# Designing a minibinder for GreA, swap by swap

A tyrosine stands out from one helix of transcription elongation factor GreA from Desulfovibrionales, offering an aromatic ring among positively charged neighbours. Our 63-residue starting binder covers it and reaches across to a patch of loops and strands.

Target sequence: MDSIPITVEGFRKLERELDRLKRERPEIIEAIKVAREEGDLRENAGYEAARERQGMLEAKIKYIESRMGRFNVIDPKTLGGSRVAFGATVELEDLDTEEIKKYTLLGPDEADPNEGSISIASPVARALLGKEEGDEVVVDAPRGKIRYEIISLNYNY

Starting binder: DFEEFAKAFEKMSEEELKELGKELEEEIERLKKEGSPESLEKVGVLKFMYELTNKHYKLFFEV

Predicted structure:
């Protein structure tokens, strides 16, 4: 069975999210009950929203639970080296636009583009794995090939 | 099975992901029109699948 890398922090965040979702169950059940007591389910937007929310809640719980048994939980403070691997933060220069981008390579279940992390399974991350500072990588993206140079690499945790 | 669904994303092209998103949107609208309790719960499930599809797209193809 393939394991899924995740940081200790990412794992704890998912545990808290799972716990929060499970505590939401009784609230949704009550919302459905109250909406049914209004007597006209066909025109009750609250009832419809509650049913959709219930479906989404149970799907999220099932998804997280199905993945929890597969996690390889990694303490990023144990990471290091001169090559890009799980947990690396890399600074990239787009060789065509000169734009600087910074990515942290994390597990697919914790990666968040808004916080500057990407999934280690993504095409960008796969092109970076094993590379060193100064290496050039080429990534196939929707807009075409992008050429990056690795400016810096660190494991500062 | 959501885990197999999520694993399939890693092998999908950008075009396949866009088509999947469109299919999910169409099925969501169909089920909303049915309006039964079972259909509405399934809308919620599909909306979560849609969220997963969009997250994967962002993580994999928006560089």
């Amino acid at each position: 069975m393939d394991s899924i890398p995740i940081t200790v922090e990412g794992f704890r965040k998912l545990e808290r999210e799972l716990d929060r979702l499970k505590r939401e169950r009784p609230e949704i059940i009550e919302a459905i009950k109250v909406a049914r007591e209004e007597g006209d389910l066909r025109e009750n937007a609250g009832y419809e929203a509650a049913r959709e929310r219930q479906g989404m809640l149970e799907a999220k719980i099932k998804y997280i639970e199905s993945r929890m048994g597969r996690f390889n939980v990694i303490d990023p403070k144990t990471l290091g080296g001169s090559r890009v691997a799980f947990g690396a933060t890399v600074e990239l220069e787009d060789l065509d636009t000169e734009e600087i981008k910074k990515y942290t390579l994390l597990g697919p279940d914790e990666a968040d583009p808004n916080e500057g992390s990407i999934s280690i399974a993504s095409p960008v991350a796969r092109a970076l794995l094993g590379k060193e500072e100064g290496d050039e990588v080429v990534v196939d993206a929707p807009r075409g090939k992008i050429r990056y140079e690795i400016i810096s690499l660190n494991y500062n945790y | 099975d959501f885990e197999e669904f999520a694993k399939a994303f890693e092998k999908m092209s950008e075009e396949e992901l866009k088509e999947l998103g469109k299919e999910l949107e169409e099925e969501i609208e169909r089920l909303k029109k049915e309006g039964s309790p079972e259909s509405l719960e399934k809308v919620g499930v599909l909306k979560f699948m849609y969220e997963l599809t969009n997250k994967h797209y962002k993580l994999f193809f928006e560089v």

That tyrosine is the target's Y63. All structures and outcomes here are computed predictions, untested by experiment. Each variant makes swaps in the baseline, the best binder so far, and its swaps carry forward only if it improves on that baseline.

## E3P, L59D and F61Y

Problem: Binder E3 forms a salt bridge with target R70, L59 rests on target A111 and P113, and F61 grazes target P142. Is binding predicted to improve with E3P, L59D and F61Y?

Solution: No, it stays about the same. P3 meets target K62 and Y61 settles against P142, while D59 makes little contact. Gains may offset losses.

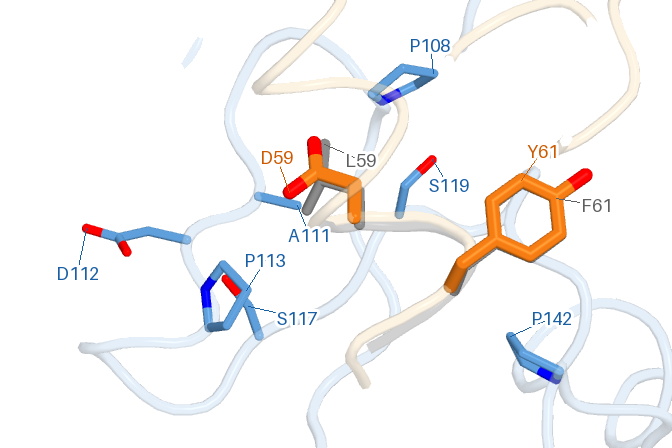
L59D and F61Y near target A111, P113 and P142, with old side chains gray, new ones orange and target residues blue. Only one of the repeated predictions is pictured each time, with dashes for its possible hydrogen bonds; the description keeps to bonds found in a majority of the models.

## Y57I, K58Y and F60T

Problem: Binder Y57 and K58 skim target P142 and P113 respectively, while F60 covers target S119 and A121 through P123. Do Y57I, K58Y and F60T sort as stronger, weaker or no change?

Solution: No change is predicted. I57 has no lasting contact, but Y58 leans on P113 and T60's backbone hydrogen-bonds to target R126, perhaps compensating for the lost phenylalanine.

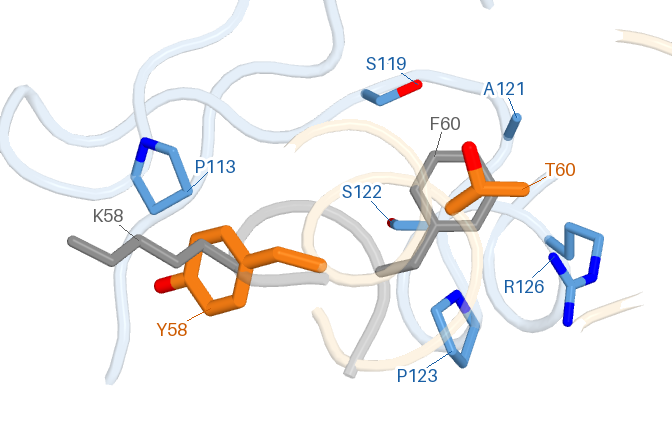
F60T and K58Y near target P113, P123 and R126.

## A6E, K7Y and K32R

Problem: Binder A6 touches target Y63, while K7 and K32 just reach target R70 and E52 respectively. Do A6E, K7Y and K32R gain or lose affinity?

Solution: Neither; modelled affinity is conserved. E6 hydrogen-bonds to Y63 and pairs with target R67 and R70, R32 pairs with E52, and Y7 finds no steady partner. Exposed salt bridges may barely repay the cost of displacing water.

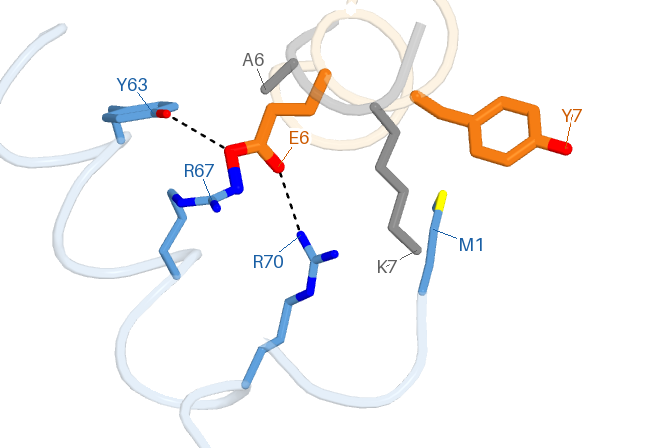
A6E and K7Y near target Y63, R67 and R70.

## K47R, F48I and F60S

Problem: Binder K47 pairs with target E52, F48 lies against target A59, K60 and Y63, and F60 covers the patch around target S122. Do K47R, F48I and F60S improve binding?

Solution: No, predicted binding is similar. R47 keeps the salt bridge and adds target M56, I48 trades Y63 for M56, and S60 only brushes target P123. Neither ring seems indispensable in this combination.

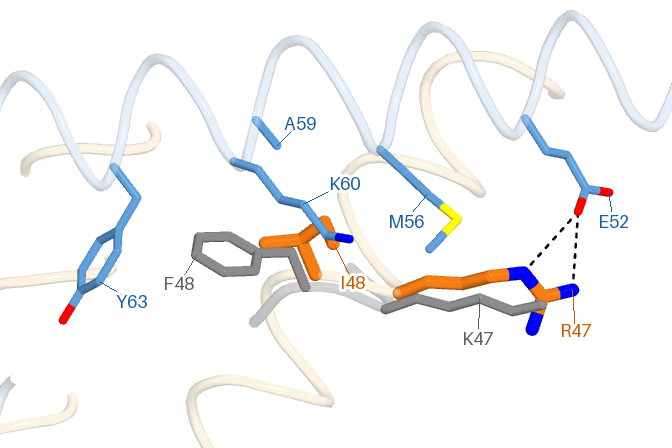
F48I and K47R near target E52, M56 and Y63.

## E14Q, E41D and L59F

Problem: Binder E14 touches target P142, E41 lies along target R51 in a salt bridge, and L59 meets target A111 and P113. Where do E14Q, E41D and L59F belong: stronger, weaker or unchanged?

Solution: Weaker, by prediction. Q14 keeps P142, D41 keeps only the salt bridge, and F59 adds target I118 and S119. However, binder P37 leaves R51, and binder V45 leaves target G55 and A59. The binder's third helix may shift, though no single swap can be blamed.

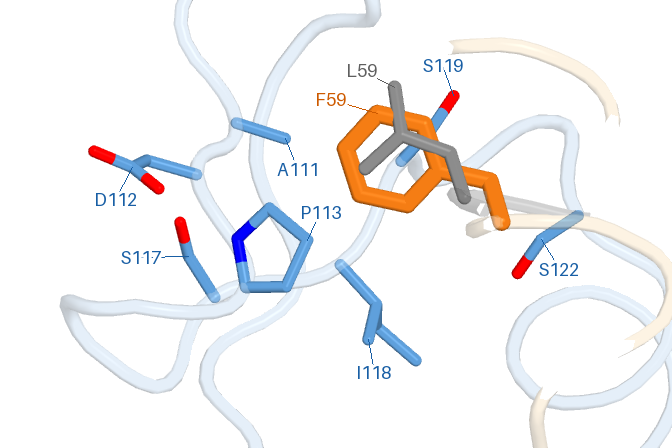
L59F near target A111, P113, I118 and S119.

## K47E, K55R and V63A

Problem: Binder K47 pairs with target E52, and K55 skims target P108, D109 and A111. Binder V63 touches target V124 and hydrogen-bonds through its backbone to target K101. Does affinity rise or fall with K47E, K55R and V63A?

Solution: Neither; computed affinity holds. E47 faces a like charge in E52, R55 hydrogen-bonds to the backbone of P108 and A111, and A63 moves to target I118. The new bonds may balance the repulsion.

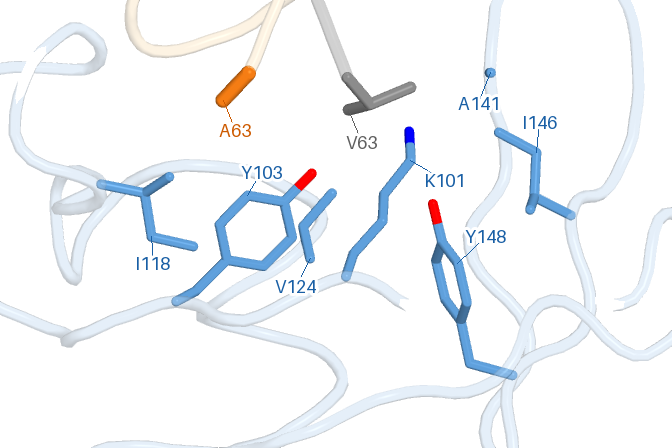
V63A near target K101, I118 and V124.

## E41S, L59Q and F60Y

Problem: Binder E41 pairs with target R51, L59 contacts target A111 and P113, and F60 sits around target S122. Is binding better with E41S, L59Q and F60Y?

Solution: No, it is expected to be much the same. S41 and Q59 make only glancing contacts, while Y60 stays on its patch and hydrogen-bonds to the backbone of target A121, possibly making up the difference.

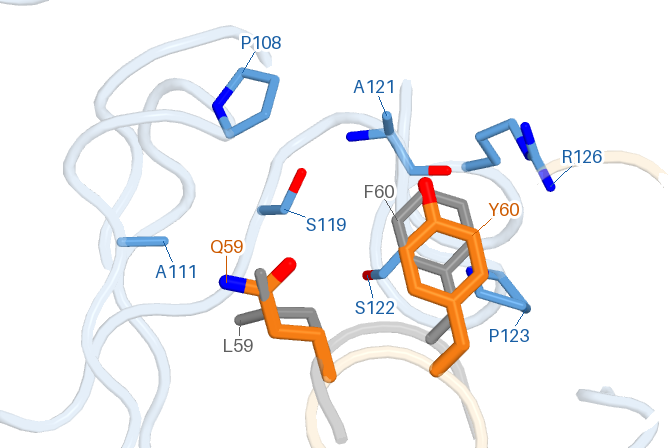
F60Y and L59Q near target A111, A121, S122 and P123.

## F2L

Problem: On the binder's first helix, F2 presses against target A59, K62 and Y63. Does F2L make a stronger binder, a weaker one or no difference?

Solution: A stronger binder is predicted, and it becomes the baseline. L2 keeps A59 and Y63 but releases K62. Binder E3 and E51 gain salt bridges to target R67 and K60 respectively, and binder K47 reaches target M56. The smaller hydrophobic side chain probably lets the helices seat more snugly.

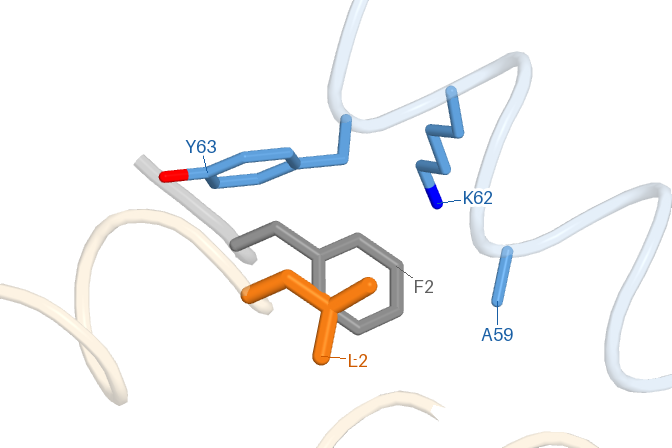
F2L near target A59, K62 and Y63.

## E3M, P37A and L59M

Problem: Binder E3 now touches target S66 and pairs with target R67 and R70. Binder P37 meets target R51, and L59 meets target A111 and P113. Do E3M, P37A and L59M gain or lose affinity?

Solution: The variant gains predicted affinity and becomes the baseline. M3 stretches along target Y63, S66, R67 and R70, A37 keeps R51, and M59 adds target I118 and S119. Binder V63 trades target V124 for P113 and I118. Flexible methionines may follow these surfaces well, but credit belongs to the swaps as a group.

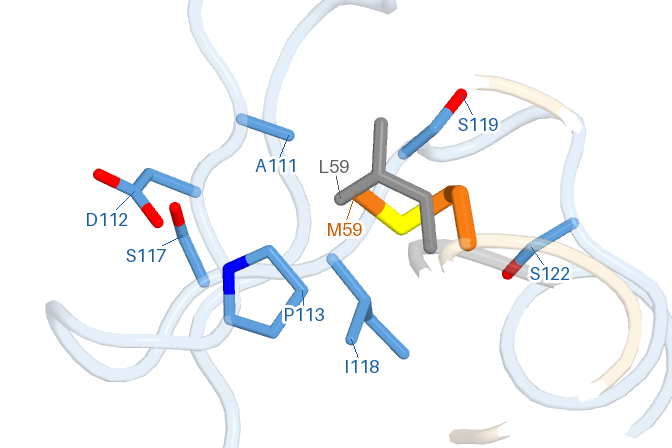
L59M near target A111, P113, I118 and S119.

## E41Y, V43Y and M59S

Problem: Binder E41 pairs with target R51, V43 touches target E52, and M59 spans target A111, P113, I118 and S119. Do E41Y, V43Y and M59S improve binding?

Solution: No, predicted binding is far worse. Y41 moves to target Q54, G55 and E58, Y43 stays on E52, and S59 keeps only faint contacts. Binder L40 loses E52, and binder M3 loses target R67 and R70. Bulky rings may displace the third helix while serine loosens its far end.

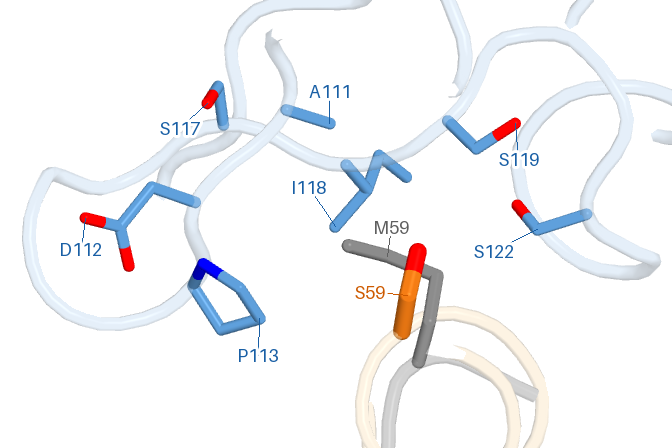
M59S near target P113, I118, S119 and S122.

## L2A, E14F and M59D

Problem: Binder L2 contacts target A59 and Y63, E14 touches target P142 and pairs with target R143, and M59 covers the patch around target P113. Are L2A, E14F and M59D together strengthening, weakening or neutral?

Solution: Weakening, the prediction says. A2 hardly reaches Y63, which binder M3 also loses. F14 keeps P142 without the salt bridge, and D59 moves to target S122. Reduced nonpolar contact is a plausible cause, though the swaps are not separated.

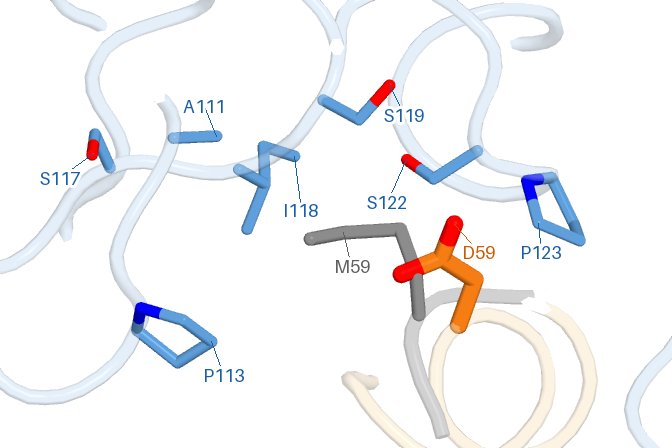
M59D near target P113, I118 and S122.

## V43H

Problem: On the binder's third helix, V43 sits against target E52. Does V43H gain or lose affinity?

Solution: It loses modelled affinity. H43 adds a hydrogen bond to E52, but binder L40 loses E52 and binder K47 loses target M56. Tyrosine here accompanies the same L40 loss, suggesting that a ring crowds a spot suited to valine.

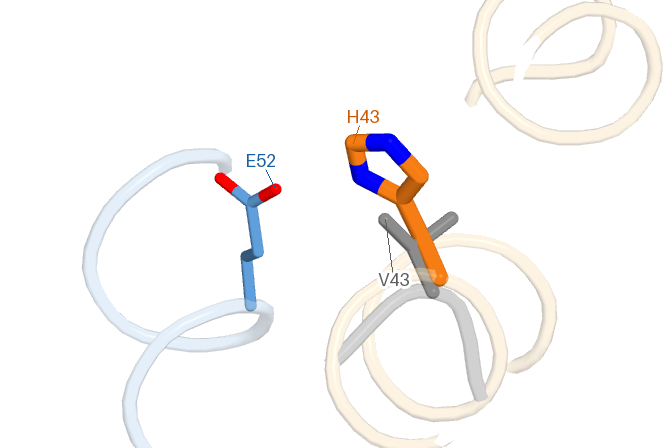
V43H beside target E52.

## E41N

Problem: Binder E41 lies along target R51, their opposite charges paired. Is binding better with E41N?

Solution: No, computed binding is about the same. N41 gives up R51 and touches target G55. The salt bridge appears dispensable, as the variant containing E41S also suggests.

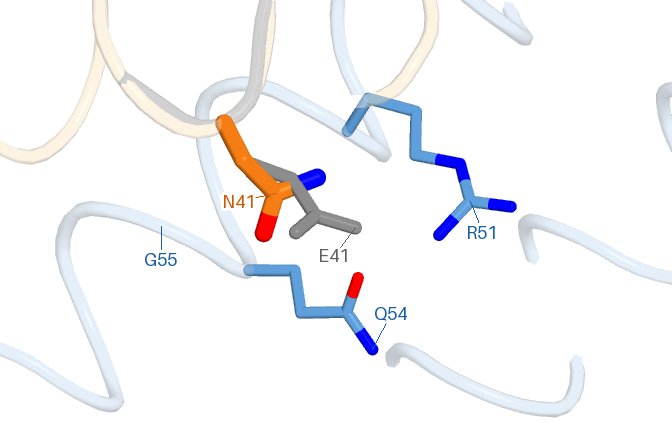
E41N near target R51, Q54 and G55.

## A37K

Problem: Binder A37 also rests against target R51. Does A37K sort as stronger, weaker or no change?

Solution: No change is expected. K37 keeps the contact despite bringing positive charges together. Its flexibility and the surrounding water may soften the repulsion.

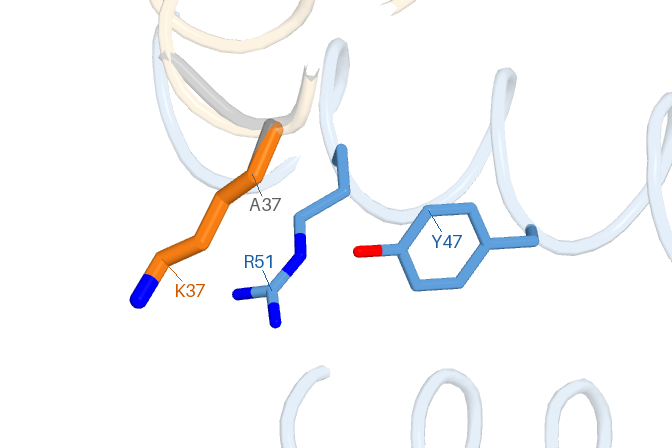
A37K near target Y47 and R51.

## F61L

Problem: In this baseline, binder F61 lies against target P142. Does affinity rise or fall with F61L?

Solution: Predicted affinity falls. L61 has no stable target contact, and binder M59 slides from target A111, P113 and I118 to S122. Aromatic faces associate well with proline rings, and leucine probably cannot reproduce that fit.

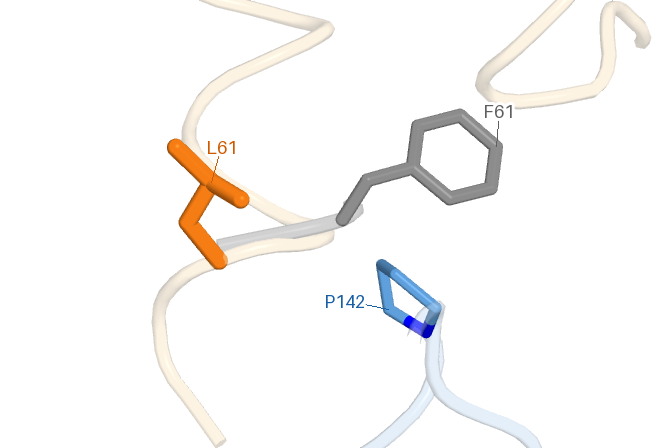
F61L beside target P142.

## E14W

Problem: On the binder's second helix, E14 touches target P142 and pairs with target R143. Does E14W improve binding?

Solution: No, the prediction is about level. W14 keeps P142 but loses the salt bridge, and binder F60 gains P142. Binder M59 slides just as it does with F61L, so that movement alone is unlikely to explain why F61L fares worse.

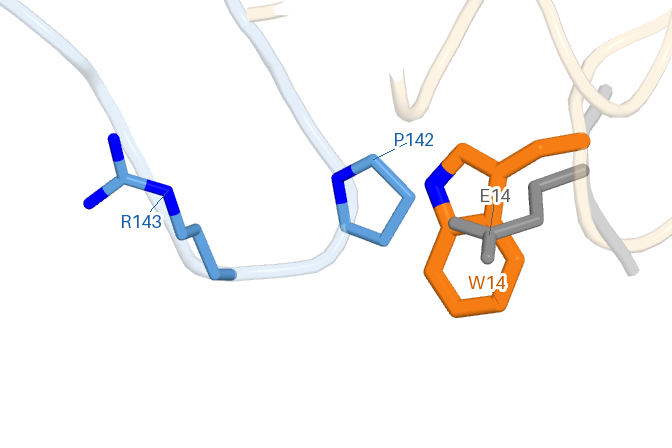
E14W near target P142 and R143.

## What GreA wants from a binder

The best design carries F2L, E3M, P37A and L59M. It is predicted to bind better than the start, with a confidently modelled interface.

Final binder: DLMEFAKAFEKMSEEELKELGKELEEEIERLKKEGSAESLEKVGVLKFMYELTNKHYKMFFEV

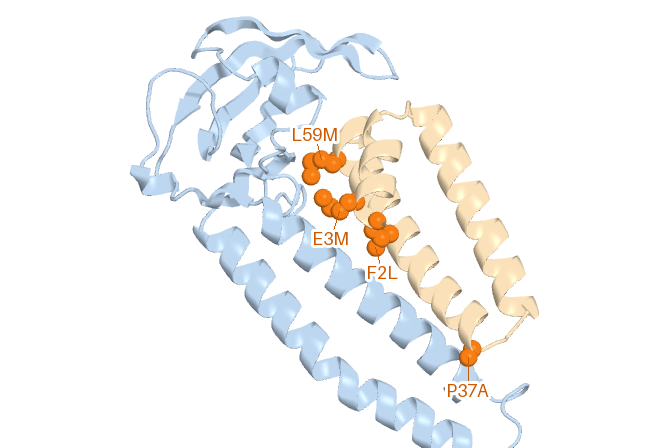
The final complex, with the target pale blue, the binder pale orange and the side chains changed from the start as orange spheres.

Around target Y63, the predictions favor medium-sized nonpolar side chains: leucine at binder position 2, the only gain traced to a single swap, and methionine at 3. Methionine at 59 reaches across target P113 and I118. Both methionines arrive together with alanine at 37, so their individual worth is uncertain.

Along the binder's third helix, L40, V43, V45 and F48 line the target helix. The predictions favor compact valine at 43, beside target E52, and an aromatic ring at 61, against target P142. Binder positions 14, 37 and 41 each tolerate a change of charge, and extra salt bridges guarantee nothing. The changes to avoid are a ring at 43, loss of the ring at 61, and combinations that make 59 small and polar while shrinking 2 or enlarging 41 and 43.